The chemical problem here is a mixed surface. A strand on the target offers backbone hydrogen-bonding groups, greasy side chains such as Phe4, Leu8, Phe27 and Leu32 lie around it, and charged residues such as Lys9, Lys22 and Glu24 sit close by. A binder has to pair with the strand, cover the grease and respect the charges. The target is a Peptidase M23 domain-containing protein from bacteria.

Target sequence: MSLFSDYLKTLSHVNDLGKGQKVEWLFHCGMLFSSKDKWWGDFKFRHCAHEGMDITYFRTYPDEMQCFDDSIKVPAMDDGIIVNICDDFLGKTLVVEHKNSNHFNSRILFIYAHIIPEKGLKTGHSIQKKEIVARVGDTHKNPLLPPHLHFSCFEVPQQIQSENLNWNLFSKSREVNLIHPVFL

The binder is a 72-residue miniprotein, and it is the first "current lead".

Starting binder sequence: MRGRRISIYLEEDDDDDDDDLVLHVTLYNSDDDDDDDDEQRVEFRNGEPIESAEMSDSDWQLVSSFASAFLQ

In silico complex, binder last:
Amino acid sequence: MSLFSDYLKTLSHVNDLGKGQKVEWLFHCGMLFSSKDKWWGDFKFRHCAHEGMDITYFRTYPDEMQCFDDSIKVPAMDDGIIVNICDDFLGKTLVVEHKNSNHFNSRILFIYAHIIPEKGLKTGHSIQKKEIVARVGDTHKNPLLPPHLHFSCFEVPQQIQSENLNWNLFSKSREVNLIHPVFL
Amino acid sequence: MRGRRISIYLEEDDDDDDDDLVLHVTLYNSDDDDDDDDEQRVEFRNGEPIESAEMSDSDWQLVSSFASAFLQ
Repeated sequence: MSLFSDYLKTLSHVNDLGKGQKVEWLFHCGMLFSSKDKWWGDFKFRHCAHEGMDITYFRTYPDEMQCFDDSIKVPAMDDGIIVNICDDFLGKTLVVEHKNSNHFNSRILFIYAHIIPEKGLKTGHSIQKKEIVARVGDTHKNPLLPPHLHFSCFEVPQQIQSENLNWNLFSKSREVNLIHPVFL
Repeated sequence: MRGRRISIYLEEDDDDDDDDLVLHVTLYNSDDDDDDDDEQRVEFRNGEPIESAEMSDSDWQLVSSFASAFLQ
């Protein structure tokens, strides 16, 4: 079982989404890594290929399809350290370095975006697997886009300072390698 | 939900000696001319498809790529 599929199980468990039933996750193709399609608004093209996976739609038989709201807890995928907290278009982003990054001259970073960090959480804090680190942010100021978790994985050069690990870097720099988060 | 979609449903087999995972993948094509009944289902056990609908090569590539990420 992949790290991402384990994460979806954790996400459903900590939020009791299935209420004892198995959870079916639904993805518009525009929610998938590398997609050039929007899954909201006019459903036309994104400016850039999608940097990660968007997660919001789920259901349990026989219930109707549901999406996230701002009560959804965001657990940590693994043990790690918060290396930055930065702004994104819809809220905040947690930048996390999980244990056992064995890359020469590079860092593997895990991104939890469009969230509200748990109170008191700061850069430098150690976090444990399944620890609740955030809640999904509401999108009342952008009603065409439902609340969702955006999850990315990036490889960056080791010399980049933590305060520069933000979306100006991730969306624009040629030195950042996008990693498919589902193949972790 | 609007547009072309893919869903996953992971089922754990609770039998004593069969701790296998069954992955159900469904591709929805709600924007087709024939409307709401256009779904294609594939089941994977131990990384191998058990049942599959007739699929175009591009549909199969999407489904199998997506499924392989969850299986290994």

Its first strand runs along the target strand, with backbone hydrogen bonds from Arg4, Ile6 and Ile8 to the target's Cys29, Phe27 and Trp25. Its C-terminal helix lays Phe66, Ala69 and Phe70 against the greasy patch. Structures and outcomes alike are computed, not measured: the effect of each edit is inferred from how a structure prediction model rates the interface.

The first design edits Glu12 to Ile. Carrying it, the binder is predicted to be impaired in binding relative to the current lead, which stays in place. Glu12, on the first strand, forms a salt bridge with the target's Lys9. Isoleucine has no charge to offer that lysine, which probably contributes, although the model finds no reliable placement for the edited binder.

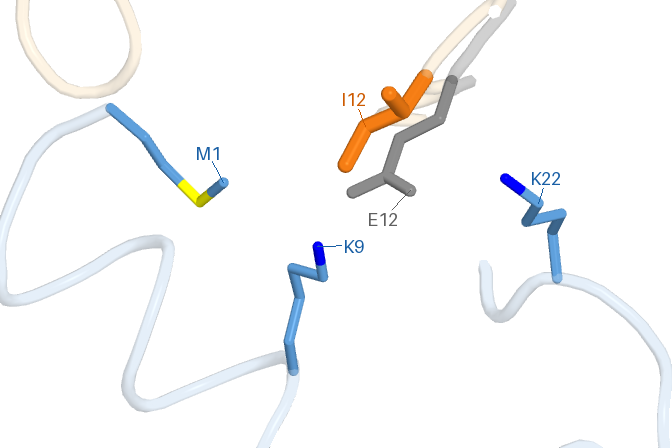
Close-up of Glu12 to Ile, laid onto the earlier design's pose, with the old side chain gray, the new one orange and target residues Met1, Lys9 and Lys22 blue. Dashes in these pictures mark polar contacts in a single prediction; the text follows the consensus of the predictions, so the two can differ.

The next design combines Glu12 to Ser, Leu62 to Val and Leu71 to His. In comparison to the current lead, it shows a predicted loss of affinity for the target, so the lead is kept. Serine also gives up the charge facing Lys9. Leu62, on the helix, and Leu71, in the tail, make only marginal contact with the target's Cys29 and Met1. The three edits can't be separated, and the new pose is too uncertain to read.

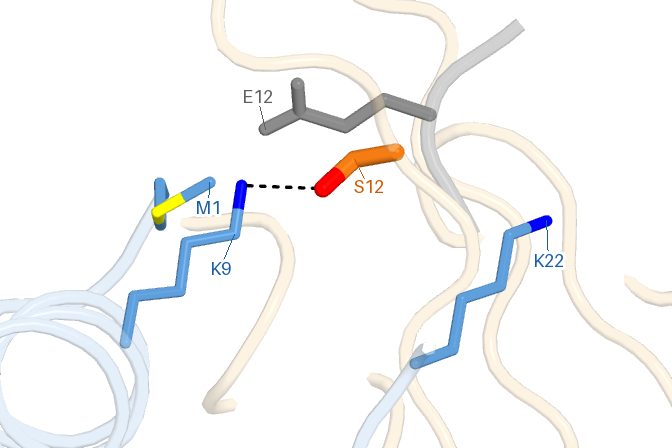
Close-up of Glu12 to Ser, with target residues Met1, Lys9 and Lys22.

Now take Leu10 to Glu, Tyr28 to Trp and Phe66 to Lys together. The model says this set weakens the interface with the target, and the lead doesn't change. In the lead, Leu10 rests on the target's Met1, Tyr28 hydrogen-bonds to its Arg59, and Phe66 covers its Phe27 and Leu32. Two of the edits put charge where there was grease, a likely cost, but no single edit can be blamed.

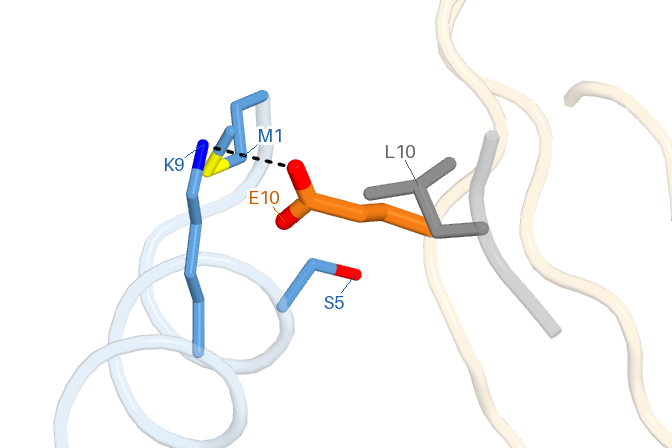
Close-up of Leu10 to Glu, with target residues Met1, Ser5 and Lys9.

Arg4 to His comes alone. This binder is likely looser than the current lead, by the model's estimate, and it is set aside. Arg4 pairs with the target's Cys29 backbone to backbone and also touches its side chain. Histidine has a backbone too, so the lost contact doesn't by itself explain the result, and the model commits to no new pose that might.

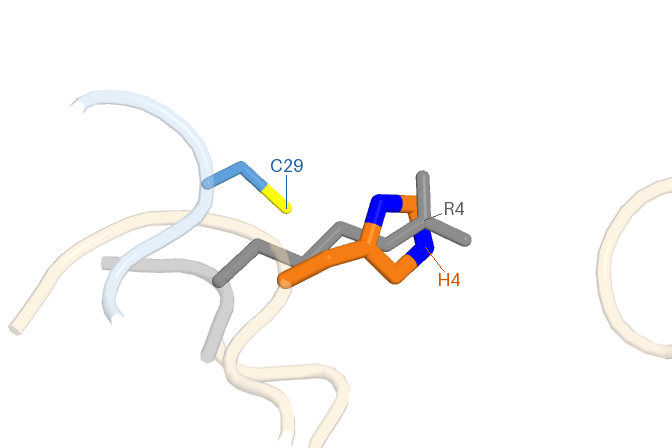
Close-up of Arg4 to His, with target residue Cys29.

The next design carries Ile8 to Leu, Leu62 to Ser and Ser68 to Thr. With them, the binder is predicted to be impaired in binding relative to the current lead, which remains. Ile8 makes a backbone hydrogen bond to the target's Trp25, while Leu62 and Ser68 only graze its Cys29 and Phe183. Serine at 62 is more polar than leucine and may suit this greasy edge less well, but the edits arrive together and the pose is unclear.

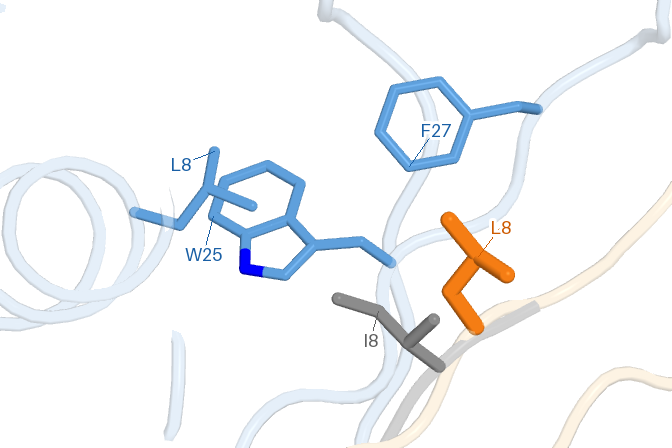
Close-up of Ile8 to Leu, with target residues Leu8, Trp25 and Phe27.

Ile6 to Val, Leu62 to Arg and Ala69 to Ser form the next set. In comparison to the current lead, the edited binder shows a predicted loss of affinity for the target, and the lead stands. Ile6 is the middle of the strand pairing, bonded to the backbone of the target's Phe27. Ala69 sits on its Val182 and Phe183. Arginine and serine both add polarity to the helix face, a plausible penalty, though the set can't be untangled.

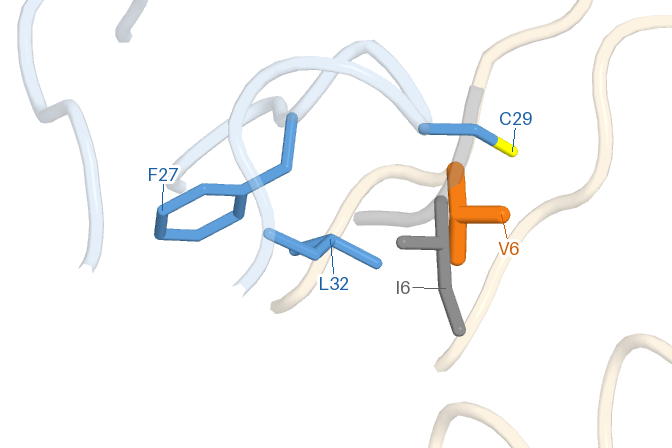
Close-up of Ile6 to Val, with target residues Phe27, Cys29 and Leu32.

Next is Ile8 to Gly, alone. The model says this edit strengthens the interface with the target, so the glycine design becomes the current lead. The backbone hydrogen bond to the target's Trp25 survives, since it never needed the side chain. Yet several helix contacts disappear: Ala69 leaves Phe183, and Phe70 leaves Phe4 and Val182. Contacts alone don't explain the gain; perhaps losing bulk at position 8 lets the two proteins fit more easily.

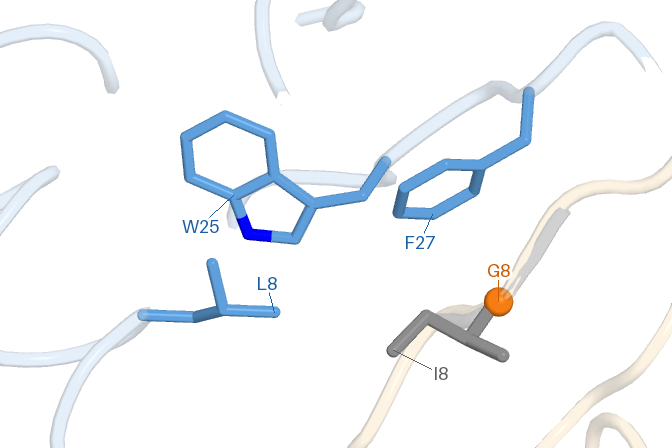
Close-up of Ile8 to Gly, with target residues Leu8, Trp25 and Phe27.

On this new lead come Ile6 to Val, Pro49 to Val and Phe70 to Tyr. The binder is likely much looser than the current lead, the model estimates, and is not carried forward. Phe70 now sits on the target's Ser5 and Leu8, with backbone hydrogen bonds to Ser2 and Ser5. Pro49 has no steady contact with the target. The pose is lost, and nothing shows which edit matters.

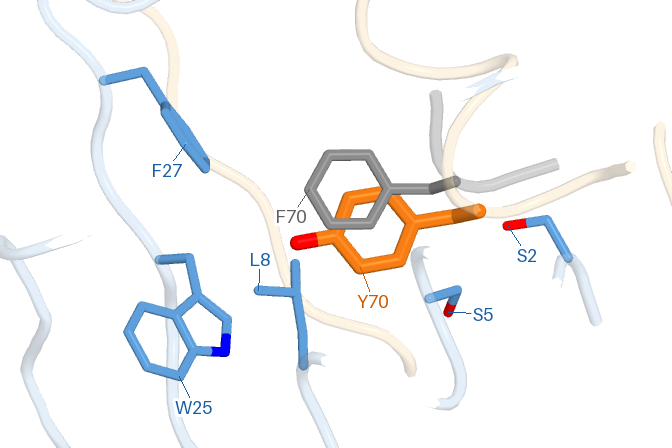
Close-up of Phe70 to Tyr, with target residues Ser2, Ser5, Leu8, Trp25 and Phe27.

Arg5 to His is tried alone. Carrying it, the binder is predicted to be about unchanged in binding relative to the current lead, and the lead is retained. Arg5 lies against the target's Leu26 and His28; histidine makes only light contact there. Meanwhile the binder's Met1 moves onto Leu26, His28 and Tyr57, which may compensate, while Leu62 lets go of Cys29.

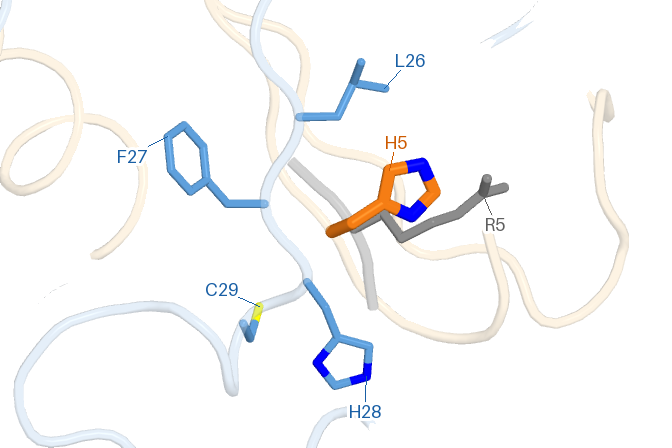
Close-up of Arg5 to His, with target residues Leu26, Phe27, His28 and Cys29.

The next design holds Ile6 to Val, Glu12 to Asp and Phe70 to Leu. In comparison to the current lead, it shows a large predicted loss of affinity for the target, so the lead stays. The whole pose shifts. Val6 no longer bonds to the backbone of the target's Phe27, and Leu70 touches that residue's side chain instead of Ser5 and Leu8. Asp12 does gain a salt bridge with Lys9, as Asp13 does with Lys22, but this charge pairing evidently doesn't make up for the rest.

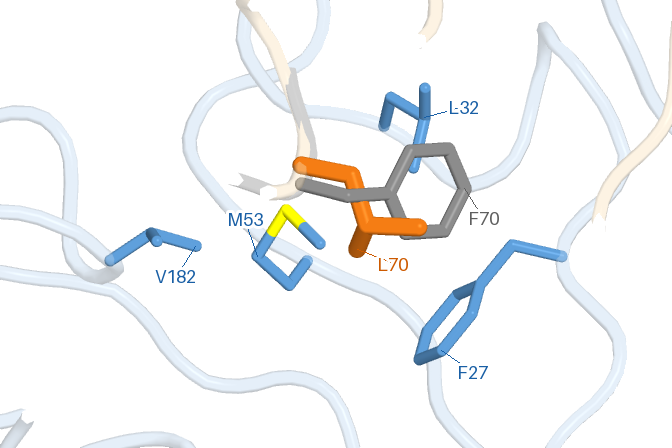
Close-up of Phe70 to Leu, with the old binder laid onto the new pose and target residues Phe27, Leu32, Met53 and Val182.

Phe66 to Val stands alone. The model says it greatly weakens the interface with the target, and the lead holds. Phe66 covers the target's Phe27 and Leu32; valine reaches only Leu32. New contacts from Ala69 to Phe4 and from Phe70 to Trp25 don't rescue it. Valine is smaller and not aromatic, so it probably fills this spot poorly.

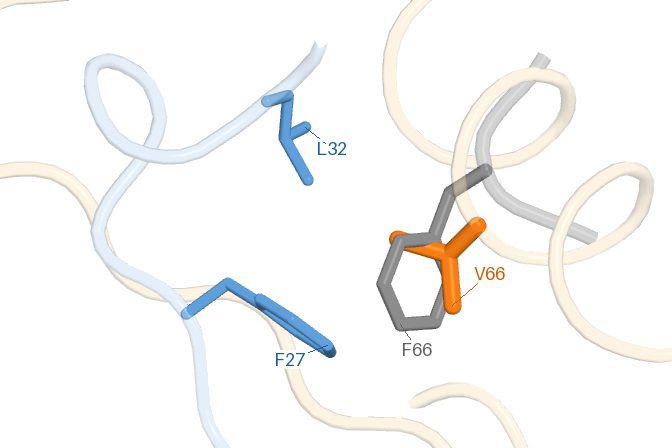
Close-up of Phe66 to Val, with target residues Phe27 and Leu32.

Ile6 to Arg, Glu11 to Tyr and Leu62 to Ala come as a group. The model expects this binder to be much looser than the current lead, which is kept. Arginine brings charge to the middle of the strand, and alanine shortens the side chain that rests on the target's Cys29. Glu11 is only near Lys22. Any of these might hurt, and no dependable pose helps decide.

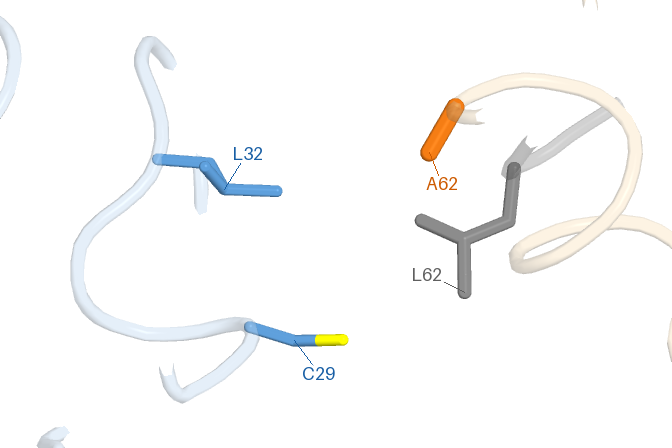
Close-up of Leu62 to Ala, laid onto the earlier design's pose, with target residues Cys29 and Leu32.

Ile6 to Lys tests the same strand position by itself. Carrying it, the binder is predicted to be far worse in binding relative to the current lead, which is unchanged. No trustworthy pose remains. Lysine could still pair through its backbone, so the likelier trouble is its charged side chain, close to the target's greasy Phe27 and Leu32.

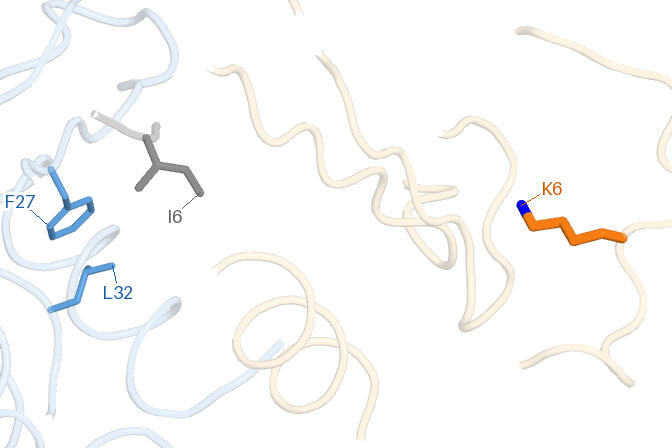
Close-up of Ile6 to Lys, laid onto the earlier design's pose, with target residues Phe27 and Leu32.

Gln72 to Asn changes the last residue. In comparison to the current lead, the edited binder shows almost no predicted change in affinity for the target, and the lead is retained. Gln72 rests on the target's Phe183; the shorter asparagine only brushes Ser2, Val182 and Phe183. This contact at the chain end seems to matter little.

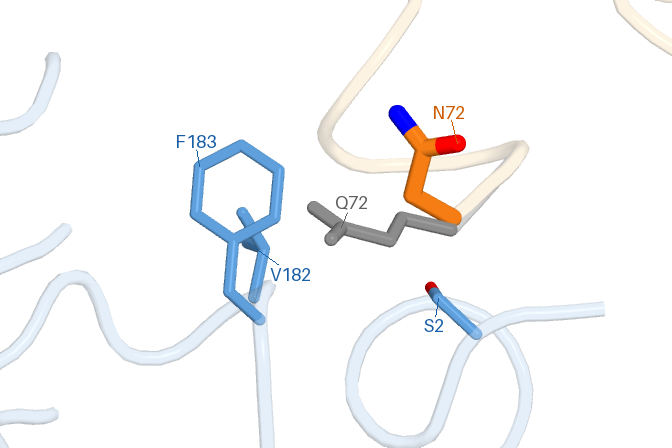
Close-up of Gln72 to Asn, with target residues Ser2, Val182 and Phe183.

Arg4 to His returns, now on the glycine lead. The model says it weakens the interface with the target, and the lead remains. This time there is a pose to read, and it has shifted: position 4 loses its backbone bond to Cys29, Arg2 leaves Phe43, Arg5 leaves His28 and Leu10 leaves Met1. The strand's hold on the target appears to loosen well beyond the edited residue.

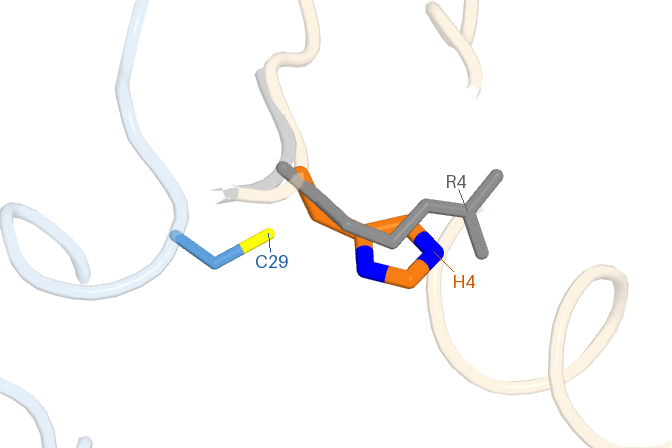
Close-up of Arg4 to His, with target residue Cys29.

Arg5 to Met, Ile6 to Met and Gly8 to Tyr are made together. The binder is likely much looser than the current lead, on the model's estimate, and is dropped. Oddly, the contacts look richer: both backbone bonds persist, and Tyr8 adds a hydrogen bond to the target's Ser5 and touches Leu8 and Trp25. The contacts don't explain the loss, a reminder that more of them need not mean a better predicted interface.

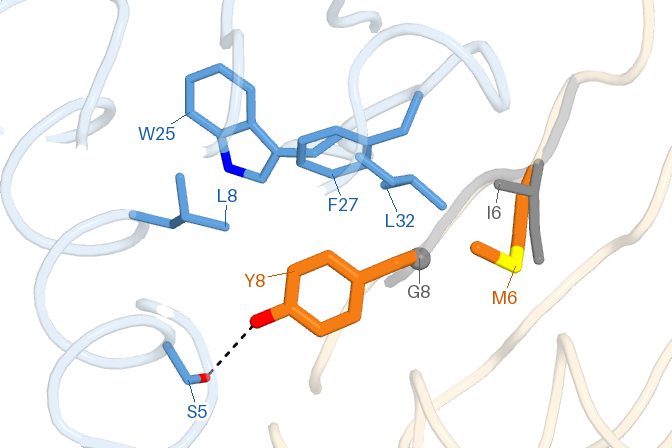
Close-up of Gly8 to Tyr and Ile6 to Met, with target residues Ser5, Leu8, Trp25, Phe27 and Leu32.

Then come Pro49 to Val, Ala69 to Ile and Phe70 to Tyr. Carrying them, the binder is predicted to be much improved in binding relative to the current lead, and it takes over as lead. Ile69 keeps its backbone hydrogen bond to the target's Ser2 and now reaches Phe4, Ser5, Phe27, Met53 and Val182, where alanine met only Val182. That larger greasy surface is a likely contributor. Tyr70 keeps only Ser5, and Val49 still has no steady contact, so the shares of the three edits stay unknown.

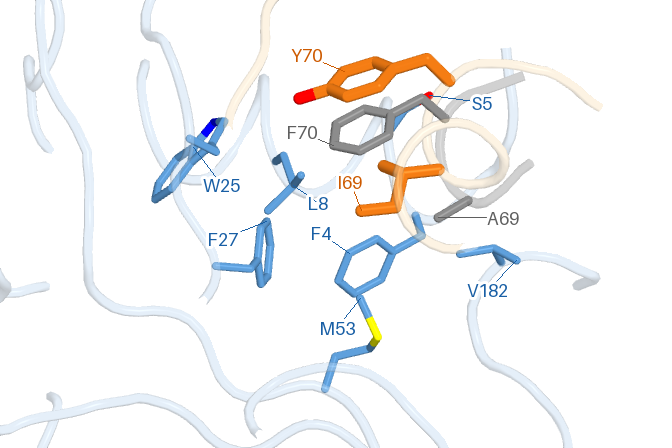
Close-up of Ala69 to Ile and Phe70 to Tyr, with target residues Phe4, Ser5, Leu8, Trp25, Phe27, Met53 and Val182.

This last lead is the best design overall, predicted to be far better than the starting binder. It carries Ile8 to Gly, Pro49 to Val, Ala69 to Ile and Phe70 to Tyr.

Final binder sequence: MRGRRISGYLEEDDDDDDDDLVLHVTLYNSDDDDDDDDEQRVEFRNGEVIESAEMSDSDWQLVSSFASIYLQ

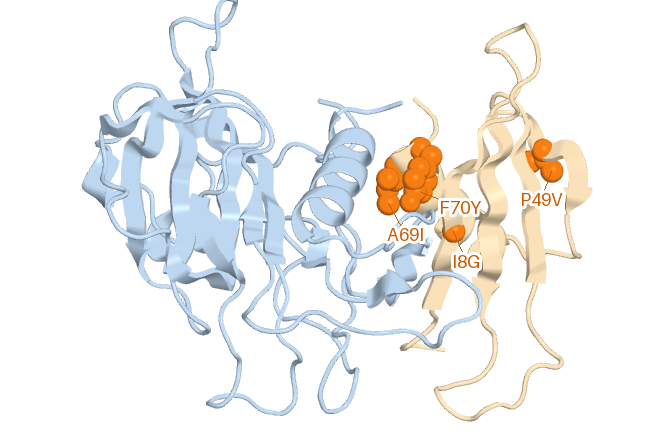
The whole final complex, with the target pale blue, the binder pale orange and the side chains that differ from the start shown as orange spheres.

What, then, does this target want from a binder? The predictions favor a first strand that pairs backbone to backbone with the target's Trp25, Phe27 and Cys29. At position 4, keep arginine, since histidine loses on both backgrounds. At position 6, keep isoleucine: lysine alone is far worse, and valine, arginine and methionine appear only in losing sets. At position 8, glycine beats isoleucine, while leucine and tyrosine appear only in losing sets, so bulk there is best avoided.

On the helix, position 66 wants a large aromatic side chain, and position 69 seems to want a greasy one bigger than alanine, though isoleucine's benefit is not isolated. Leucine at 62 is the safer choice, as every replacement sits in a losing set. Tyrosine at 70 appears in both a losing and a winning set, so its own value is open. An acid at position 12 suits the nearby lysines, and isoleucine there loses in the starting binder. Positions 5 and 72 tolerate the single edits tried, histidine and asparagine. Above all, the predictions warn against putting charge on the greasy face and against judging a design by its number of contacts.